# Replacements in an antibody Fv against SWC7

The target is SWR1-complex protein 7 (SWC7) from Kluyveromyces lactis.

Target sequence: MSTQNDSIALLLLQITLYHQQELAHADSSLSLDELLVEPIVDNTVVEKFTSHSMVQIYAPELAPLNIRSIKGLISDLFTNTNIQEPKNLITLANHYYSERLNYLQEEKIPELIQQMKDEYRKLAE

Starting Fv, with each chain numbered sequentially: VH: EVQLVESGGGLVQPGGSLRLSCAASGFTFSSYNMNWVRQAPGKGLEWVSYISSDSDWIYYADSVKGRFTISRDNAKNSLSLQMNSLRDEDTAVYYCARESTSVTGWLHEYYGMDVWGQGTTVTVSS VL: DIQMTQSPSSVSASVGDRVTITCRASQGIRSWLAWYQQKPGKAPKFLIYKASSLQSGVPSRFSGSGSGTDFTLTISSLQPEDFATYYCQQAYRYPYTFGGGTKVEIK

Folding the sequences together gives this model.
Amino acid sequence: MSTQNDSIALLLLQITLYHQQELAHADSSLSLDELLVEPIVDNTVVEKFTSHSMVQIYAPELAPLNIRSIKGLISDLFTNTNIQEPKNLITLANHYYSERLNYLQEEKIPELIQQMKDEYRKLAE
Amino acid sequence: EVQLVESGGGLVQPGGSLRLSCAASGFTFSSYNMNWVRQAPGKGLEWVSYISSDSDWIYYADSVKGRFTISRDNAKNSLSLQMNSLRDEDTAVYYCARESTSVTGWLHEYYGMDVWGQGTTVTVSS
Amino acid sequence: DIQMTQSPSSVSASVGDRVTITCRASQGIRSWLAWYQQKPGKAPKFLIYKASSLQSGVPSRFSGSGSGTDFTLTISSLQPEDFATYYCQQAYRYPYTFGGGTKVEIK
Repeated sequence: MSTQNDSIALLLLQITLYHQQELAHADSSLSLDELLVEPIVDNTVVEKFTSHSMVQIYAPELAPLNIRSIKGLISDLFTNTNIQEPKNLITLANHYYSERLNYLQEEKIPELIQQMKDEYRKLAE
Repeated sequence: EVQLVESGGGLVQPGGSLRLSCAASGFTFSSYNMNWVRQAPGKGLEWVSYISSDSDWIYYADSVKGRFTISRDNAKNSLSLQMNSLRDEDTAVYYCARESTSVTGWLHEYYGMDVWGQGTTVTVSS
Repeated sequence: DIQMTQSPSSVSASVGDRVTITCRASQGIRSWLAWYQQKPGKAPKFLIYKASSLQSGVPSRFSGSGSGTDFTLTISSLQPEDFATYYCQQAYRYPYTFGGGTKVEIK
């Protein structure tokens, strides 16, 4: 799985999660606990996600997506993410955060360390 | 240092208009939600309006809805309050205030207003 | 809207006394309650957030407690610089609302 896909999934989950908090903060009839399981997705979520620099730079194919497609992406995260905990926006976000950390620790940081060693060796001679 | 400085207060007749400004410095203004809070002479504090860091969420007290408009310009580090159709009961010191929040386990926690300006006085009188 | 009822409206106390101020919300606000100190002619100063957490630089003689609907600010040993009006504020839902204030007068 591409590390960019994990970061993009986490971004979408963060934007969606914050939106649910603001909805519940403004409207006493909305329960945050229920929204974490069945989030309300409107154009604000879509615009924040599709205009975000991470999407524009690393996933430009997602920038023209409409609200139906973004709802589909969120539904796919709920359906396709295999975790042991009950699924909600928080447990899904924890999953993708952990996947990103694992990539950084096991692949990216060792690669950068090797590049630094190579550059340091060149400067010493 | 973190600082908020209000300006634009003054004397205005009922039905008039006034625009308040708040200049922010010493922190990343675009990362913070902002509020206006007012205090009538000899009275307590009254929340007036809120705007989120990206301007996506804007709320008003019922007493000012339809008459006041909050806005921000993150490039200029400024918060504004356009006040129209002013009434005697709008007479107050107006403070701009920075909201304090934190994130715990992906959830935002709303703490209150940790930085306040010294206020600007609005007097609505014939 | 969530109404915040603050009591007493004023208290007169001597240096060294323990002062207790209460704040009651008209509905549950969990722990989303802030306390402010305001001296005459000055802007409010942020004292306590999340009902019981002290803001940086606030003396340890200030403490907050409570959750749900009933909250308390305590000054364990009143000092001359604590002469001020104190406000509670709920940060649970818009519109944000303040208590009516408690004026603390030294002796």

All structures and binding outcomes here are computed, not measured.

## Heavy-chain His108→Leu and light-chain Tyr92→Ile

Heavy-chain His108 rests against target Tyr18 and makes a backbone hydrogen bond to target Gln21, while the backbone of light-chain Tyr92 bonds to target His25. What do aliphatic replacements do?

Prediction: The pair is tolerated, and the starting design remains the running best. Those contacts all persist, probably because backbone bonds need no particular side chain.

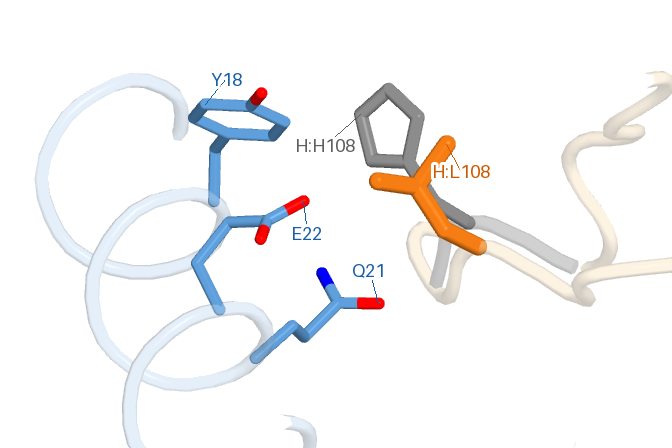
Heavy-chain His108→Leu, with the old side chain gray, the new one orange, and target Tyr18, Gln21 and Glu22 blue. These views use one predicted model apiece and draw its polar contacts as dashes; the text goes by what most predictions agree on, which may be fewer bonds.

## Heavy-chain Tyr110→Trp and light-chain Tyr92→Asn

Heavy-chain Tyr110 hydrogen-bonds to target Glu22 and lies against target His25, the partner of light-chain Tyr92. How does enlarging the first and shrinking the second fare?

Prediction: Binding is expected to improve, and both replacements enter the running best. The tryptophan gives up the hydrogen bond but covers target Gln21, Glu22 and His25, while the asparagine keeps the backbone bond. Broader packing on the helix may help, though either replacement could be responsible.

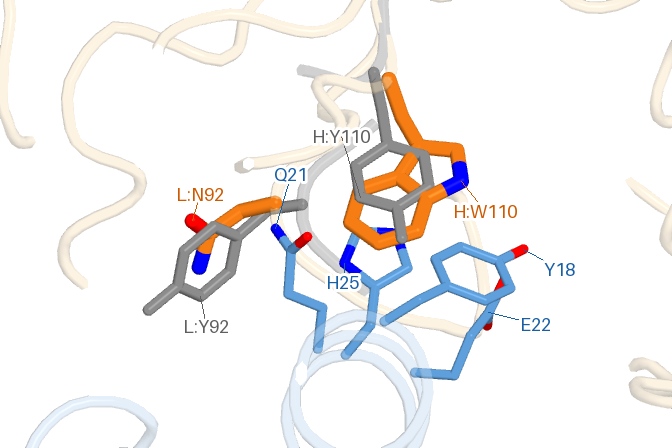
Heavy-chain Tyr110→Trp and light-chain Tyr92→Asn, with target Tyr18, Gln21, Glu22 and His25.

## Heavy-chain Trp57→Asn and Tyr59→Asn

In CDR-H2, Trp57 lies across target His19, Glu22 and Leu23, and Tyr59 meets target Ala26. Can small polar residues stand in?

Prediction: This mutant is severely damaging in the model and is dropped. Of those partners, Asn57 retains only Glu22, and Asn59 hardly reaches Ala26. Lost aromatic surface is the likely cause.

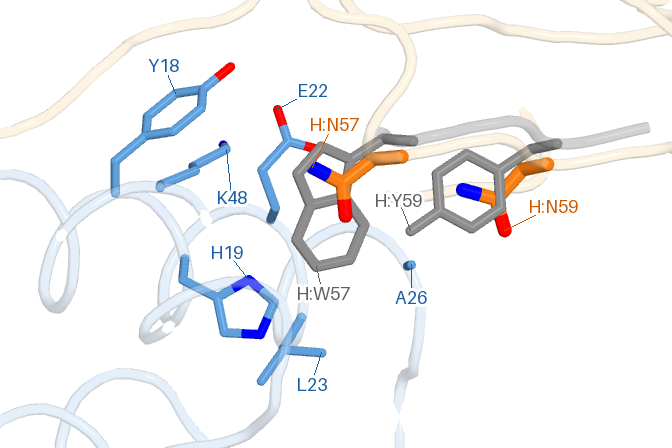
Heavy-chain Trp57→Asn and Tyr59→Asn, with target His19, Glu22, Leu23 and Ala26.

## Heavy-chain Ser55→Lys, Trp57→Tyr and Ser102→Lys

Neither serine has a lasting target contact, whereas Trp57 touches target His19, Glu22 and Leu23. What follows from two lysines and a smaller ring?

Prediction: The mutant is tolerated but not carried forward. Tyr57 contacts target Tyr18, His19 and Glu22 and hydrogen-bonds to His19, plausibly making up for the tryptophan. The lysines find no steady partner.

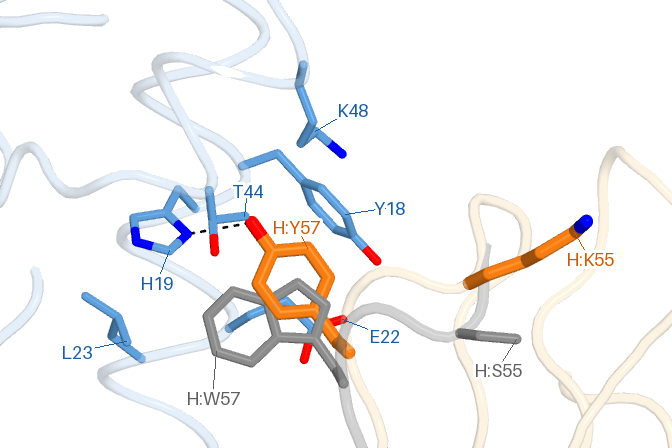
Heavy-chain Trp57→Tyr and Ser55→Lys, with target Tyr18, His19, Glu22 and Leu23.

## Heavy-chain Tyr59→Lys and light-chain Asn92→Leu

The tyrosine sits on target Ala26, and the asparagine's backbone bonds to target His25. Do lysine and leucine suit this end of the helix?

Prediction: Together they greatly impair modelled binding, so neither is kept. The lysine touches target Ala26 and bonds to its backbone, but the leucine disengages. Heavy-chain Asp56 loses its salt bridge to target Lys48, and heavy-chain Trp57 leaves target His19 and Glu22, suggesting that CDR-H2 sits differently.

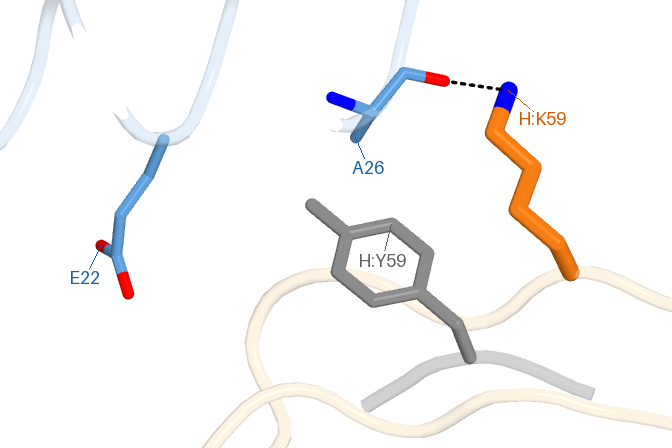
Heavy-chain Tyr59→Lys, with target Glu22 and Ala26.

## Heavy-chain Trp57→Tyr and His108→Gln

Trp57 covers target His19, Glu22 and Leu23, and His108 meets target Tyr18 and Gln21. How does tyrosine fare alongside glutamine?

Prediction: The pair is slightly advantageous and joins the running best. Tyr57 fits against target Tyr18, His19, Glu22 and Thr44 and hydrogen-bonds to His19, while Gln108 preserves the histidine's contacts. A ring bearing a hydroxyl may suit this partly polar patch, but the earlier Tyr57 mutant was neutral, so tyrosine alone cannot be credited.

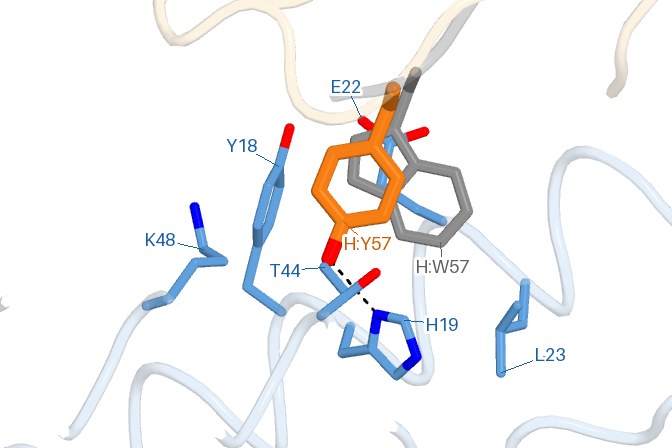
Heavy-chain Trp57→Tyr, with target Tyr18, His19, Glu22 and Thr44.

## Heavy-chain Ser52→Asn, Ser53→Thr and Glu99→Asp

Ser52 grazes target Tyr18, and the other two make no steady contact. Do conservative replacements here matter?

Prediction: They are tolerated, leaving the running best unchanged. All three remain peripheral, which probably explains the indifference.

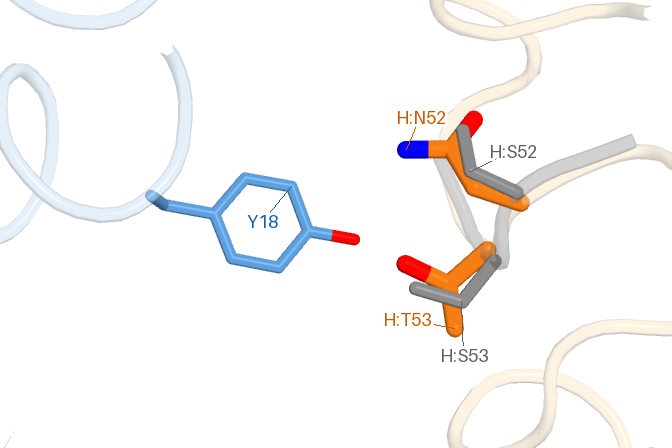
Heavy-chain Ser52→Asn and Ser53→Thr, with target Tyr18.

## Heavy-chain Trp106→Tyr

This CDR-H3 tryptophan nestles among target Leu10, Gln14, Ala93 and Tyr97 and hydrogen-bonds to target Asn94. What happens with another aromatic?

Prediction: The replacement is expected to impair binding, and tryptophan stays. Tyr106 touches only target Ala93 and Asn94, without the hydrogen bond. The larger indole appears necessary to span both helical segments.

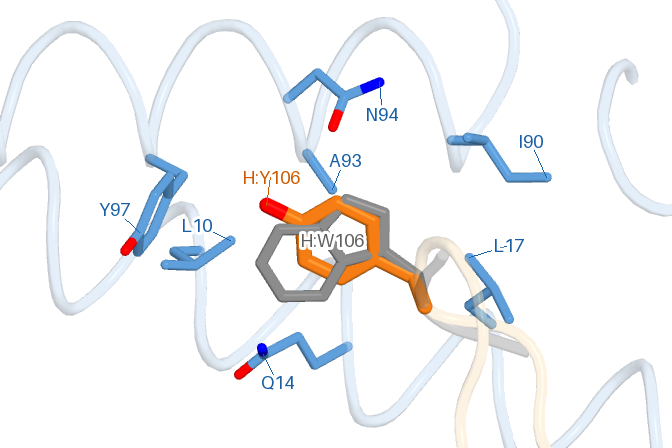
Heavy-chain Trp106→Tyr, with target Leu10, Gln14, Ala93, Asn94 and Tyr97.

## Heavy-chain Ser31→Asp with light-chain Ala91→Ser and Asn92→His

Heavy-chain Ser31 has no steady contact. Light-chain Ala91 skims target His25, to which light-chain Asn92 makes its backbone bond. What does replacing all three do?

Prediction: The combination is damaging and is set aside. Both new light-chain residues bond to target His25 through their backbones, but light-chain Tyr96 loses its own hydrogen bond there, which may contribute to the cost.

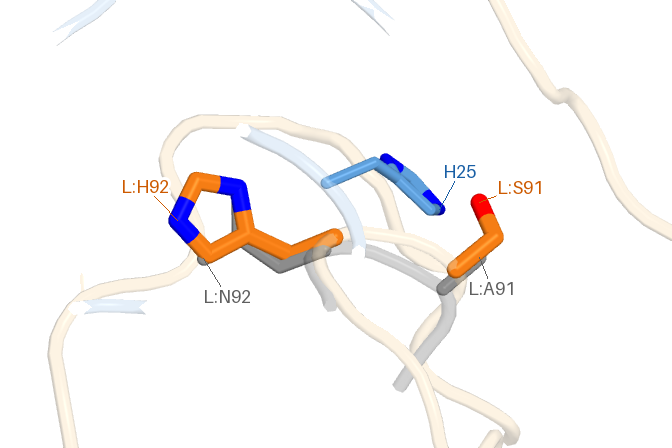
Light-chain Asn92→His and Ala91→Ser, with target His25.

## Heavy-chain Ser53→Thr and Ser102→Lys with light-chain Asn92→His

Only the asparagine engages the target, at His25. How does histidine fare in this company?

Prediction: Computed binding is essentially unchanged, and the running best stands. The histidine keeps the backbone bond, and neither heavy-chain replacement gains a contact, consistent with an undisturbed interface.

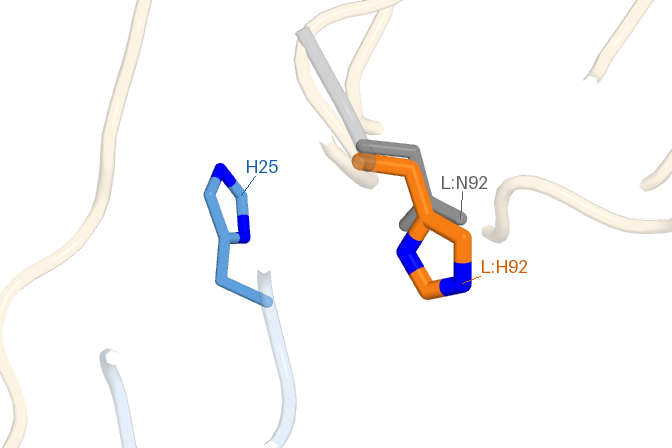
Light-chain Asn92→His, with target His25.

## Heavy-chain Glu99→Asp and light-chain Ala91→Ser

The CDR-H3 glutamate has no steady target partner, and the CDR-L3 alanine only brushes target His25. What comes of pairing these replacements?

Prediction: The mutant is advantageous and becomes the running best. The serine's backbone bonds to target His25, and this time light-chain Tyr96 keeps its bond. The aspartate stays out of contact. Heavy-chain Trp106 gains contacts with target Leu17 and Gln21, while heavy-chain Trp110 leaves target Gln21 and Glu22. The loops may settle more favorably, but neither replacement is tested alone.

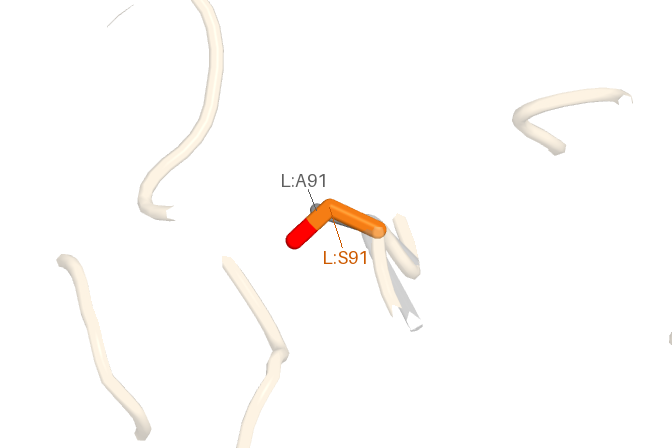
Light-chain Ala91→Ser, with no target residue near enough to be drawn.

## Heavy-chain Ser31→Asp and Ser52→Asn with light-chain Asn92→His

Of the serines, only Ser52 brushes the target, at Tyr18, while the asparagine's backbone bonds to target His25. Does this combination shift anything?

Prediction: It is slightly damaging and is not kept. The replaced positions behave as before, but light-chain Tyr96 again loses its hydrogen bond to target His25, a possible reason for the decline.

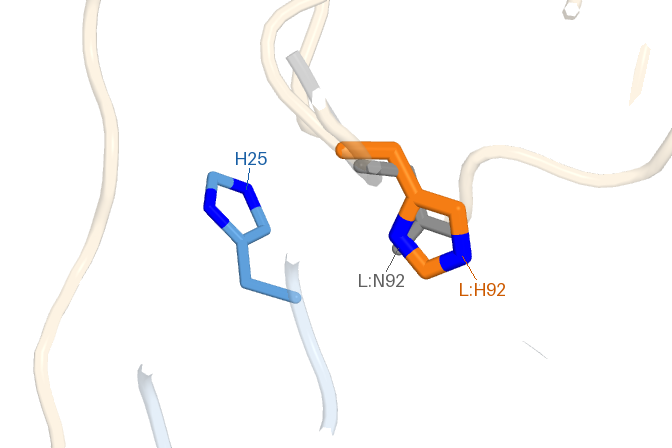
Light-chain Asn92→His, with target His25.

## Light-chain Asn92→Leu

Asn92 holds target His25 through its backbone. What does leucine do on its own?

Prediction: Leucine impairs modelled binding, so asparagine remains. The backbone bond survives, but the neighboring one from light-chain Ser91 to target His25 disappears. This side chain may therefore influence the shape of the loop.

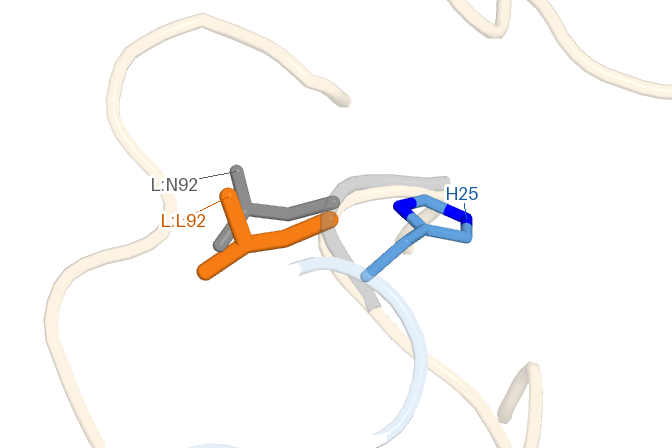
Light-chain Asn92→Leu, with target His25.

## Heavy-chain Asp54→Trp

Asp54 in CDR-H2 forms a salt bridge with target Lys48. What if a large ring replaces the charge?

Prediction: The replacement is tolerated but not adopted. Trp54 lies against target Lys48 and His52, and this packing probably offsets the lost salt bridge.

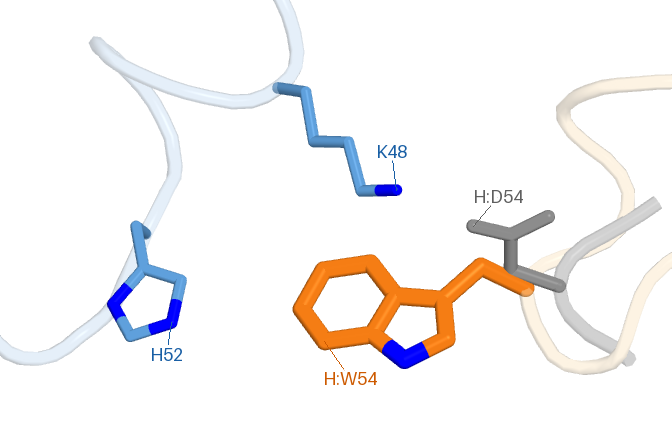
Heavy-chain Asp54→Trp, with target Lys48 and His52.

## The replacements carried forward

The overall best design carries heavy-chain Trp57→Tyr, Glu99→Asp, His108→Gln and Tyr110→Trp, plus light-chain Ala91→Ser and Tyr92→Asn. Together they are predicted to improve binding greatly over the start, with a confidently modelled interface.

Final sequence: VH: EVQLVESGGGLVQPGGSLRLSCAASGFTFSSYNMNWVRQAPGKGLEWVSYISSDSDYIYYADSVKGRFTISRDNAKNSLSLQMNSLRDEDTAVYYCARDSTSVTGWLQEWYGMDVWGQGTTVTVSS VL: DIQMTQSPSSVSASVGDRVTITCRASQGIRSWLAWYQQKPGKAPKFLIYKASSLQSGVPSRFSGSGSGTDFTLTISSLQPEDFATYYCQQSNRYPYTFGGGTKVEIK

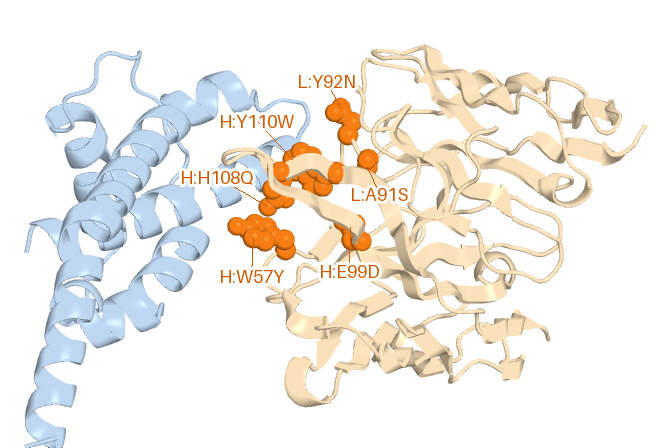
The final complex, with the target pale blue, the binder pale orange, and side chains that differ from the start as orange spheres.

## What SWC7 wants from a binder

The predictions favor aromatic side chains against the target's helices. The clearest case is heavy-chain Trp106, which reaches from target Leu10 and Gln14 to Ala93 and Tyr97. They also favor tyrosine or tryptophan at heavy-chain 57, heavy-chain Tyr59 over target Ala26, and heavy-chain Trp110 on target His25, although that evidence comes from combined replacements.

Around target His25, the favored designs keep hydrogen bonds from CDR-L3, with small polar Ser91 and Asn92 alongside Tyr94 and Tyr96. Target Lys48 pairs with heavy-chain Asp56 and accepts either aspartate or tryptophan at heavy-chain 54. Heavy-chain 108, which bonds through its backbone, accommodates histidine, leucine or glutamine.

The predictions argue against shrinking heavy-chain Trp106, removing both rings at heavy-chain 57 and 59, placing leucine at light-chain 92, and combinations that break the bond between light-chain Tyr96 and target His25.